# Nanobody variants against a BrnT family toxin

The target was a bacterial BrnT family toxin.

Target sequence: MARLVTHGSFVWDEEKEAYNKQVHKIGFAEASQAFFDPNRVIAVDEAHSKIEERSFCIGKVGNRIATVRFTCRGSKIRIIGAGFWRKGRKLYEKKKKQN

Starting nanobody sequence: QVQLVETGGGLVQPGGSLRLSCTASGFTFSKAGMNWVRQAPGKGLEWLSGIMGLVDLTYYADSVKGRFTISRDNAKNTLYLQMNSLQPDDTAVYFCAKGRNLFSASRNDLYDLDYWGQGTQVTVSS

All structures and binding effects described here were computed, and none was measured.

## 1. Phe103Val

Phe103, in the binder's CDR3 loop, was changed to valine. It had rested against target residues Ile42, Val44, Phe70 and Cys72, with its backbone hydrogen-bonded to target Arg40. The candidate was a far poorer predicted binder than the starting design.

No reliable binding pose emerged. Valine is hydrophobic but short and branched near the backbone, so it probably could not span the patch that the ring had covered.

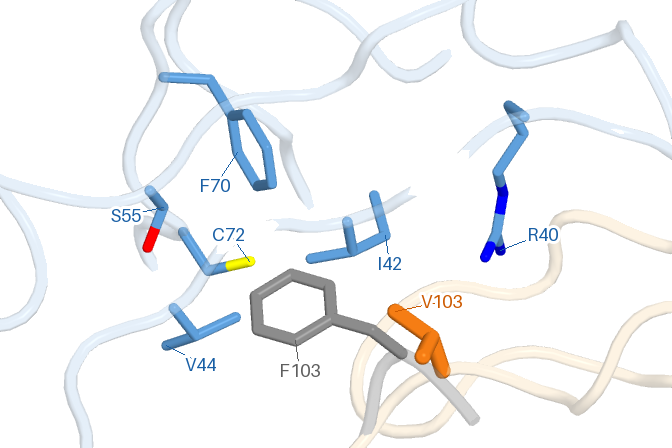
Phe103Val overlaid on the earlier pose, with the old side chain in gray, the new one in orange, and target residues including Ile42, Val44, Phe70 and Cys72 in blue. In every panel, a dashed line is a polar contact in that particular model; the text follows the consensus of the predictions, so the two can differ.

## 2. Leu54Gly

This change removed the side chain of binder Leu54, a CDR2 residue that only grazed target Gly74 and Ser75. The candidate ranked about level with the starting design, which remained the running best.

Gly54 still brushed target Ser75, and the binder's framework residue Trp47 gained a contact with target Pro38. The leucine apparently buried too little surface to matter much.

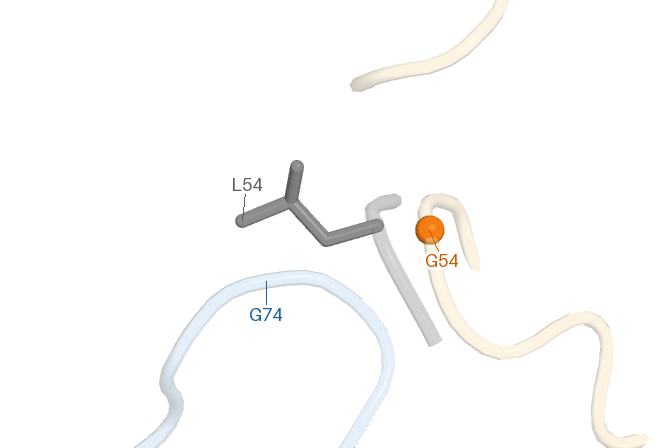
Leu54Gly beside target Gly74.

## 3. Arg107Asn

Binder Arg107, in CDR3, had formed a hydrogen bond to the backbone of Asn99, the last residue of the target chain. Changing it to asparagine was predicted to diminish binding.

The complex could not be modelled with confidence. The shorter side chain may have failed to reach the end of the target, but without a dependable pose the cause remained uncertain.

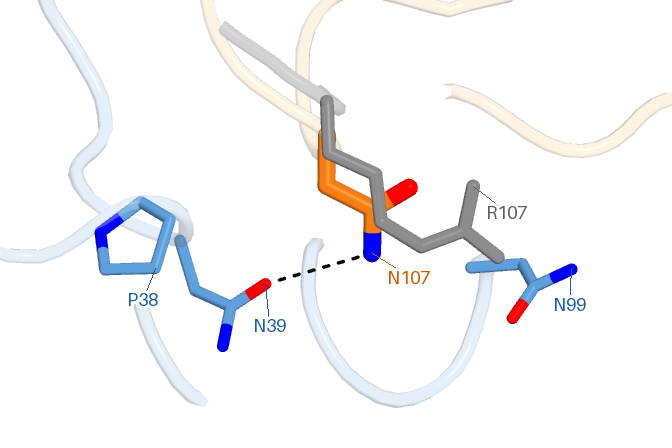
Arg107Asn with target Pro38, Asn39 and Asn99.

## 4. Asn101Tyr

Tyrosine replaced binder Asn101, a CDR3 residue with no consistent target contact. The candidate ranked far lower than the running best.

It had no trustworthy pose, and the old contacts did not explain the loss. The bulky ring may have crowded the interface, or the asparagine may have helped to shape CDR3.

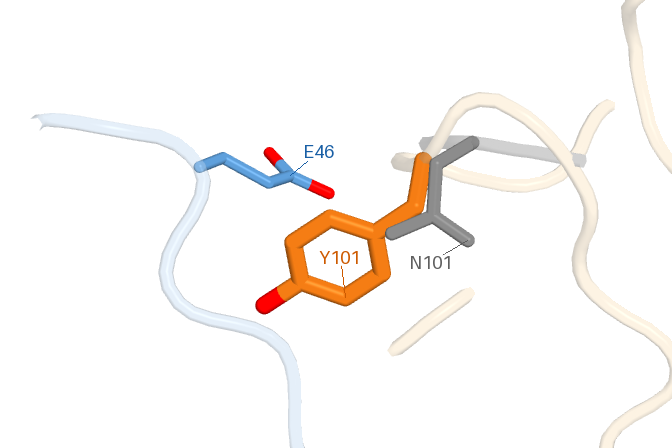
Asn101Tyr overlaid on the earlier pose, near target Glu46.

## 5. Val55Thr

In the binder's CDR2, Val55 had lain against target Ile77. Its replacement with threonine was expected to hurt binding.

The candidate's position on the target was uncertain. Threonine has nearly the shape of valine but carries a hydroxyl in place of a methyl group, so the likely cost was putting a polar group against a nonpolar neighbour.

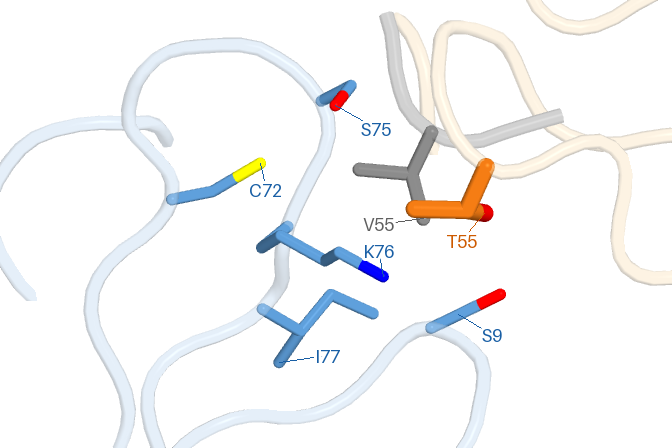
Val55Thr among target Ser9, Cys72, Ser75, Lys76 and Ile77.

## 6. Asn108Trp

Binder Asn108, in CDR3, became tryptophan. The asparagine had hydrogen-bonded to the target backbone at Asn39 and Arg40, leaned on Asn39, and also bonded to target Asn99. The change was predicted to diminish binding sharply.

No convincing complex was obtained. A small amide can both donate and accept hydrogen bonds in a tight space, and the large indole probably could neither fit there nor replace those bonds.

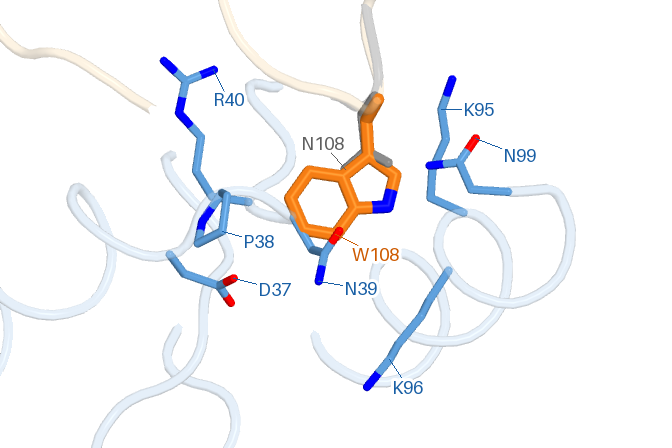
Asn108Trp overlaid on the earlier pose, with target residues including Asn39, Arg40, Lys95 and Asn99.

## 7. Leu57Ser

Serine took the place of binder Leu57, which had reached from CDR2 to the ring of target Phe36. This candidate was a much poorer predicted binder, and the starting design stayed the running best.

The binder could not be placed reliably. A small polar side chain presumably left target Phe36 uncovered and gave up the hydrophobic contact that leucine had supplied.

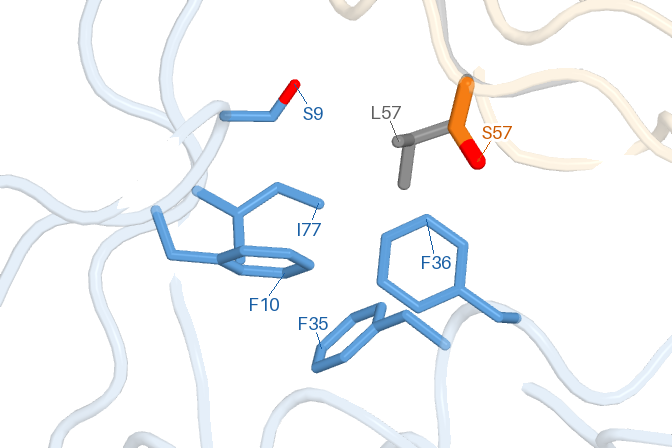
Leu57Ser overlaid on the earlier pose, with target residues including Phe10, Phe35 and Phe36.

## 8. Leu102Arg

Binder Leu102, a CDR3 residue in contact with target Cys72, was changed to arginine. The candidate ranked higher and became the running best, so Arg102 was carried forward.

Arginine kept the contact with target Cys72, while binder Trp47 settled against target Pro38. The position may be partly exposed, suiting a side chain that packs with its carbon stem and offers a polar tip to water. No new salt bridge appeared.

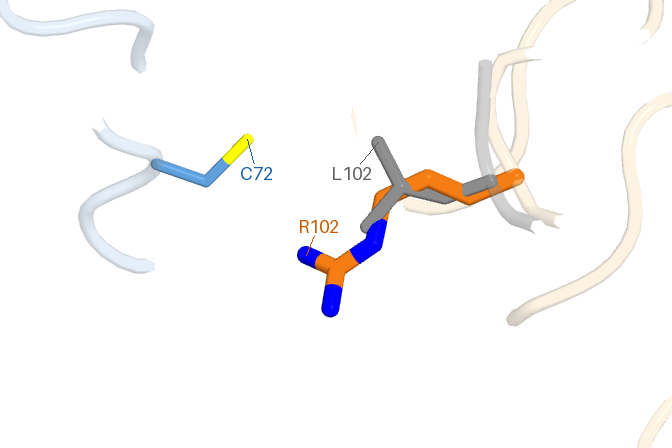
Leu102Arg beside target Cys72.

## 9. Arg102Tyr

The binder's new Arg102, lying against target Cys72, was exchanged for tyrosine. Predicted binding was essentially unchanged, and the running best kept its arginine.

Tyr102 also touched target Cys72, although neighbouring binder Phe103 lost its contacts with target Phe70 and Cys72. The tie suggested that positive charge was not essential at position 102. Both arginine and tyrosine combine a packing surface with a polar end, which leucine lacks.

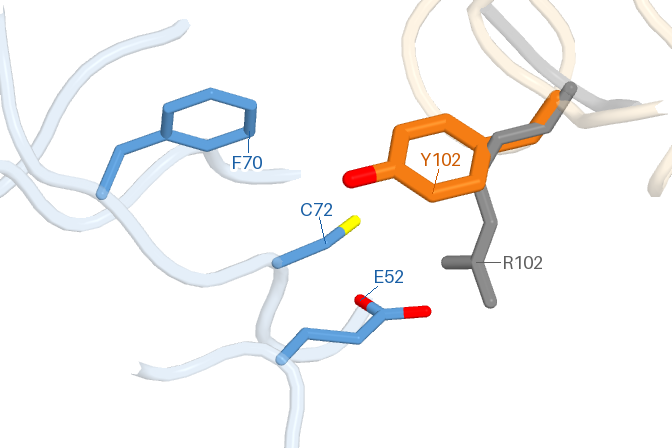
Arg102Tyr with target Glu52, Phe70 and Cys72.

## 10. Arg107Glu

In the running best, binder Arg107 shared a backbone-to-backbone hydrogen bond with target Pro38. Reversing its charge with glutamate was expected to hurt binding severely.

No dependable pose was found. Glutamate could in principle make the same backbone bond, so the side chain was the likelier problem. A negative charge may be unwelcome near the target's Asp37 and the end of its chain.

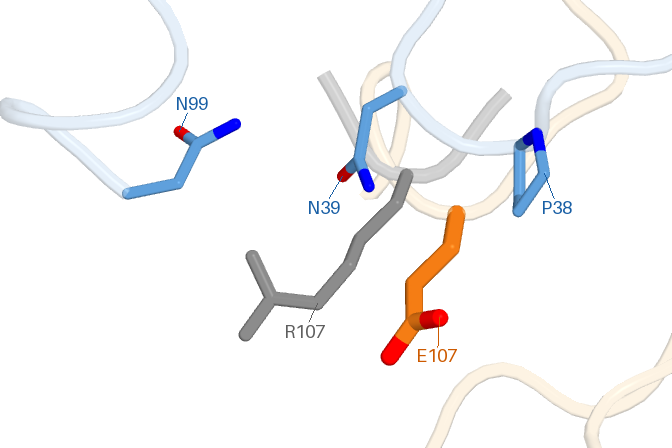
Arg107Glu with target Pro38, Asn39 and Asn99.

## 11. Phe103Glu

Glutamate was substituted for binder Phe103, which still covered target Ile42, Val44, Phe70 and Cys72 and bonded through its backbone to target Arg40. The candidate ranked far lower than the running best.

Its binding mode could not be established. Pressing a carboxylate onto this hydrophobic patch would strip water from the charge while also giving up the ring's packing, a plausible double penalty.

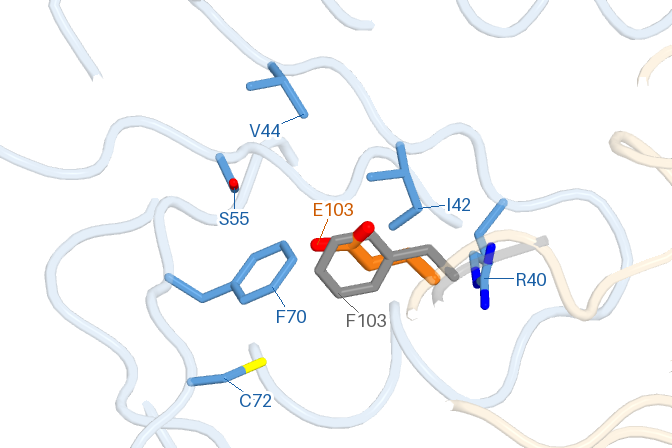
Phe103Glu with target residues including Arg40, Ile42, Val44, Phe70 and Cys72.

## 12. Arg107Pro

This candidate put proline in place of binder Arg107, whose backbone had been hydrogen-bonded to that of target Pro38. It was about as good a predicted binder as the running best, and the change was not kept.

Pro107 nestled against target Pro38 without the hydrogen bond. Binder Trp47 lost its packing with target Pro38, as did binder Asn108 with target Asn39. Proline's own contact and its rigidity may have offset those losses. Neither a long side chain nor a positive charge appeared indispensable here.

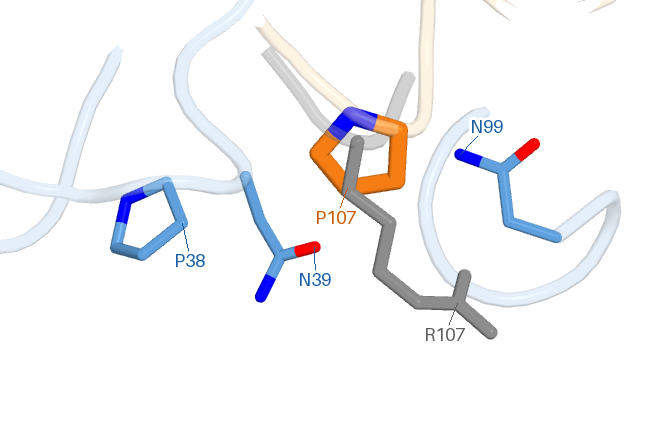
Arg107Pro with target Pro38, Asn39 and Asn99.

## 13. Phe103Leu

Leucine replaced binder Phe103 over the patch formed by target Ile42, Val44, Phe70 and Cys72. The candidate was a poorer predicted binder than the running best.

Leu103 preserved the backbone hydrogen bond to target Arg40 but packed only against Phe70, and binder Asn108 no longer leaned on target Asn39. The penalty was milder than with valine or glutamate, consistent with a site that needs both hydrophobicity and the breadth of a ring.

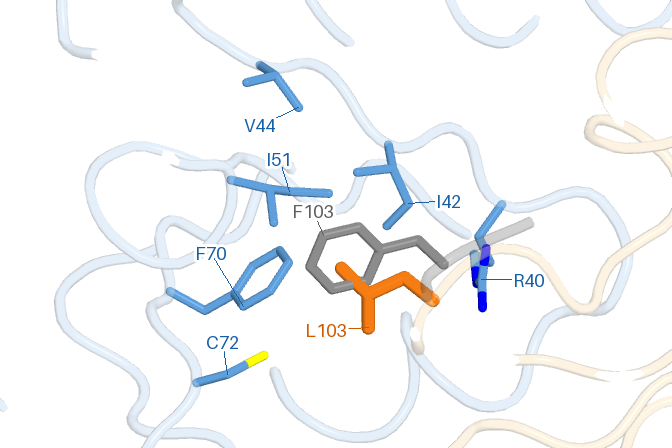
Phe103Leu with target residues including Arg40, Ile42, Val44, Phe70 and Cys72.

## 14. Arg107Ser

Binder Arg107, with its main-chain hydrogen bond to target Pro38, was shortened to serine. The change was predicted to diminish binding greatly.

Ser107 kept that bond and added others to the backbone of target Pro38 and to target Asn39. Meanwhile, Tyr59 in the binder's CDR2 lost its packing against target Asp37 and Pro38. The new bonds may have come at the cost of a shifted fit along this target loop, although the contacts did not fully explain so large a drop.

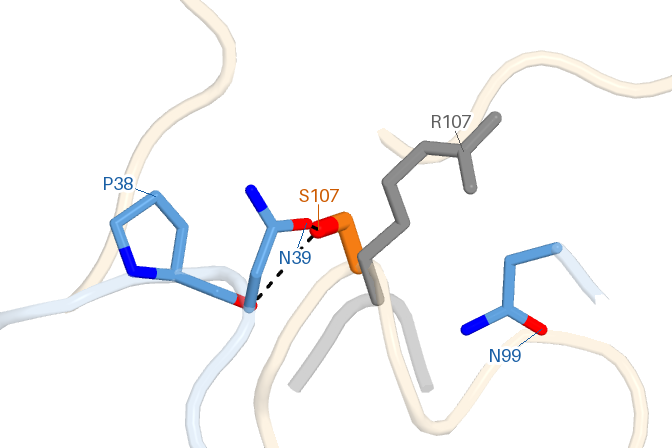
Arg107Ser with target Pro38, Asn39 and Asn99.

## 15. Asp56Glu

Binder Asp56, in CDR2, had made only glancing contact with target Ser9. Lengthening it to glutamate was predicted to boost binding, and Glu56 joined Arg102 in the running best.

Glu56 had no persistent contact with the target, so the interface offered no direct explanation. With the charge unchanged, an effect on the conformation of CDR2 was one possibility.

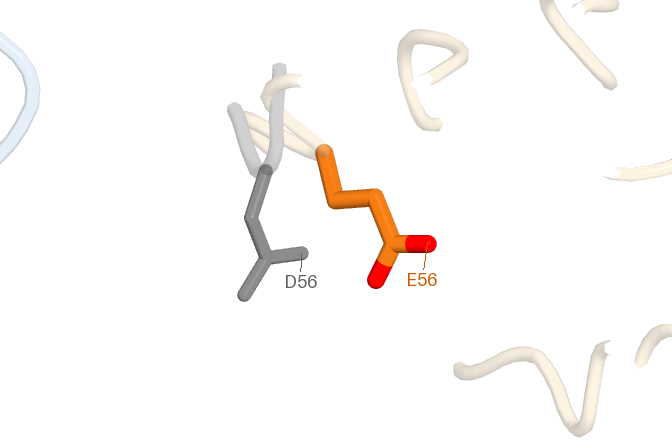
Asp56Glu, with no target residue close enough to be drawn.

## 16. Ser106Gly

Glycine replaced binder Ser106, a CDR3 residue that skimmed target Pro38 and Arg40. The candidate was a better predicted binder, and Gly106 was carried forward in the new running best.

Gly106 touched the same residues just as lightly. Binder Asp109 regained a salt bridge with target Arg40 that had been present in the starting design. Hydrogen bonds were lost between binder Arg107 and target Asn39, and between binder Asn108 and the backbone of target Arg40. Glycine permits backbone angles that other residues resist, which may have let CDR3 settle more comfortably.

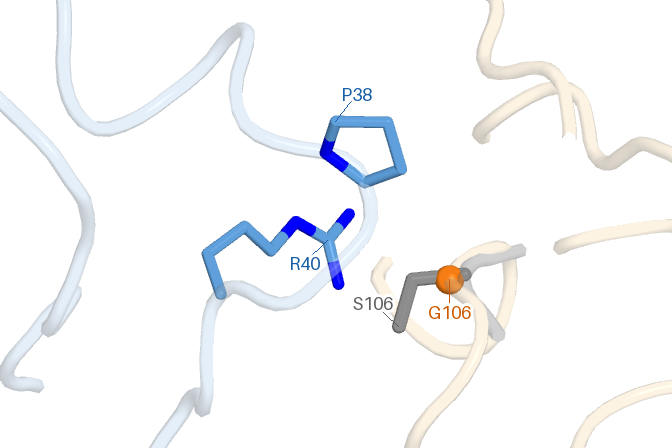
Ser106Gly beside target Pro38 and Arg40.

## 17. Leu57Tyr

Binder Leu57, resting against target Phe36, was changed to tyrosine. The candidate ranked higher and became the running best.

Tyr57 kept the contact with target Phe36, extended to Phe10 and hydrogen-bonded to Ser9. Its ring probably covered more of this aromatic surface while its hydroxyl found a polar partner, which also fitted the predicted loss with the much smaller serine.

Other contacts shifted too. Binder Val55 moved from target Ile77 to Ser9, and binder Phe103 picked up Ile77. Binder Arg102 traded its contact with target Cys72 for a hydrogen bond to the backbone of target Ser75. The salt bridge from binder Asp109 to target Arg40 disappeared.

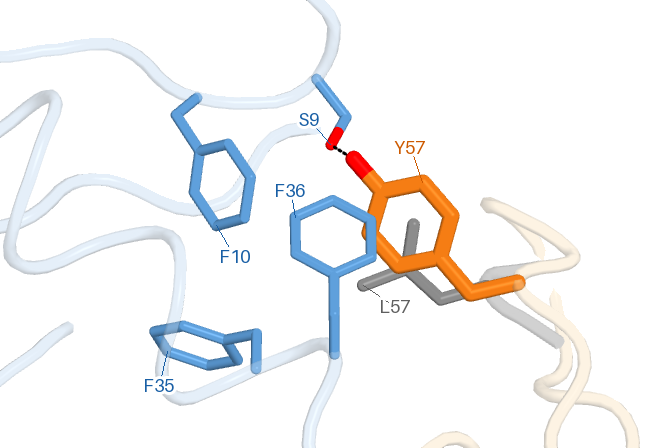
Leu57Tyr with target Ser9, Phe10, Phe35 and Phe36.

## The best design

The best design overall was candidate 17, which combined Asp56Glu, Leu57Tyr, Leu102Arg and Ser106Gly. It ranked far higher than the starting design, and its interface was predicted with confidence.

Final sequence: QVQLVETGGGLVQPGGSLRLSCTASGFTFSKAGMNWVRQAPGKGLEWLSGIMGLVEYTYYADSVKGRFTISRDNAKNTLYLQMNSLQPDDTAVYFCAKGRNRFSAGRNDLYDLDYWGQGTQVTVSS

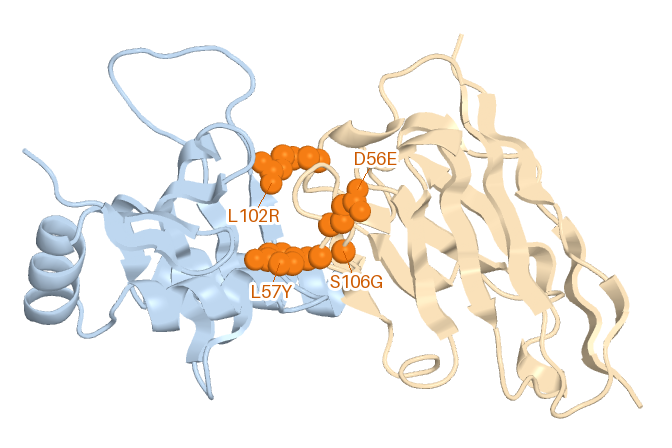
The whole final complex, with the target in pale blue, the binder in pale orange, and the side chains that differ from the start as orange spheres.

## What this target wants from a binder

The predictions favored aromatic side chains on the target's hydrophobic surfaces. At binder position 103, phenylalanine covered target Ile42, Val44, Phe70, Cys72 and Ile77, and it outranked leucine, valine and glutamate. At binder position 57, tyrosine was preferred against target Phe10, Phe36 and Ser9. Nearby, valine was favored over threonine at binder position 55.

Along the target stretch from Phe35 to Arg40, the modelled interface combined packing with hydrogen bonds to the backbone. Binder Tyr59 contacted much of this stretch, although it was never varied. The small amide of binder Asn108 was strongly preferred to tryptophan. Binder position 107 accepted arginine or proline, while asparagine, and especially serine and glutamate, ranked lower.

Around these contacts, the predictions favored a large side chain with a polar end at binder position 102, glycine at 106 and glutamate at 56, with leucine or glycine equally acceptable at 54. They argued against shrinking or charging binder Phe103, placing a small polar residue at 57, or adding a bulky ring at 101 or 108. Extra hydrogen bonds alone did not ensure better predicted binding, and residues with little target contact could still move the ranking in either direction.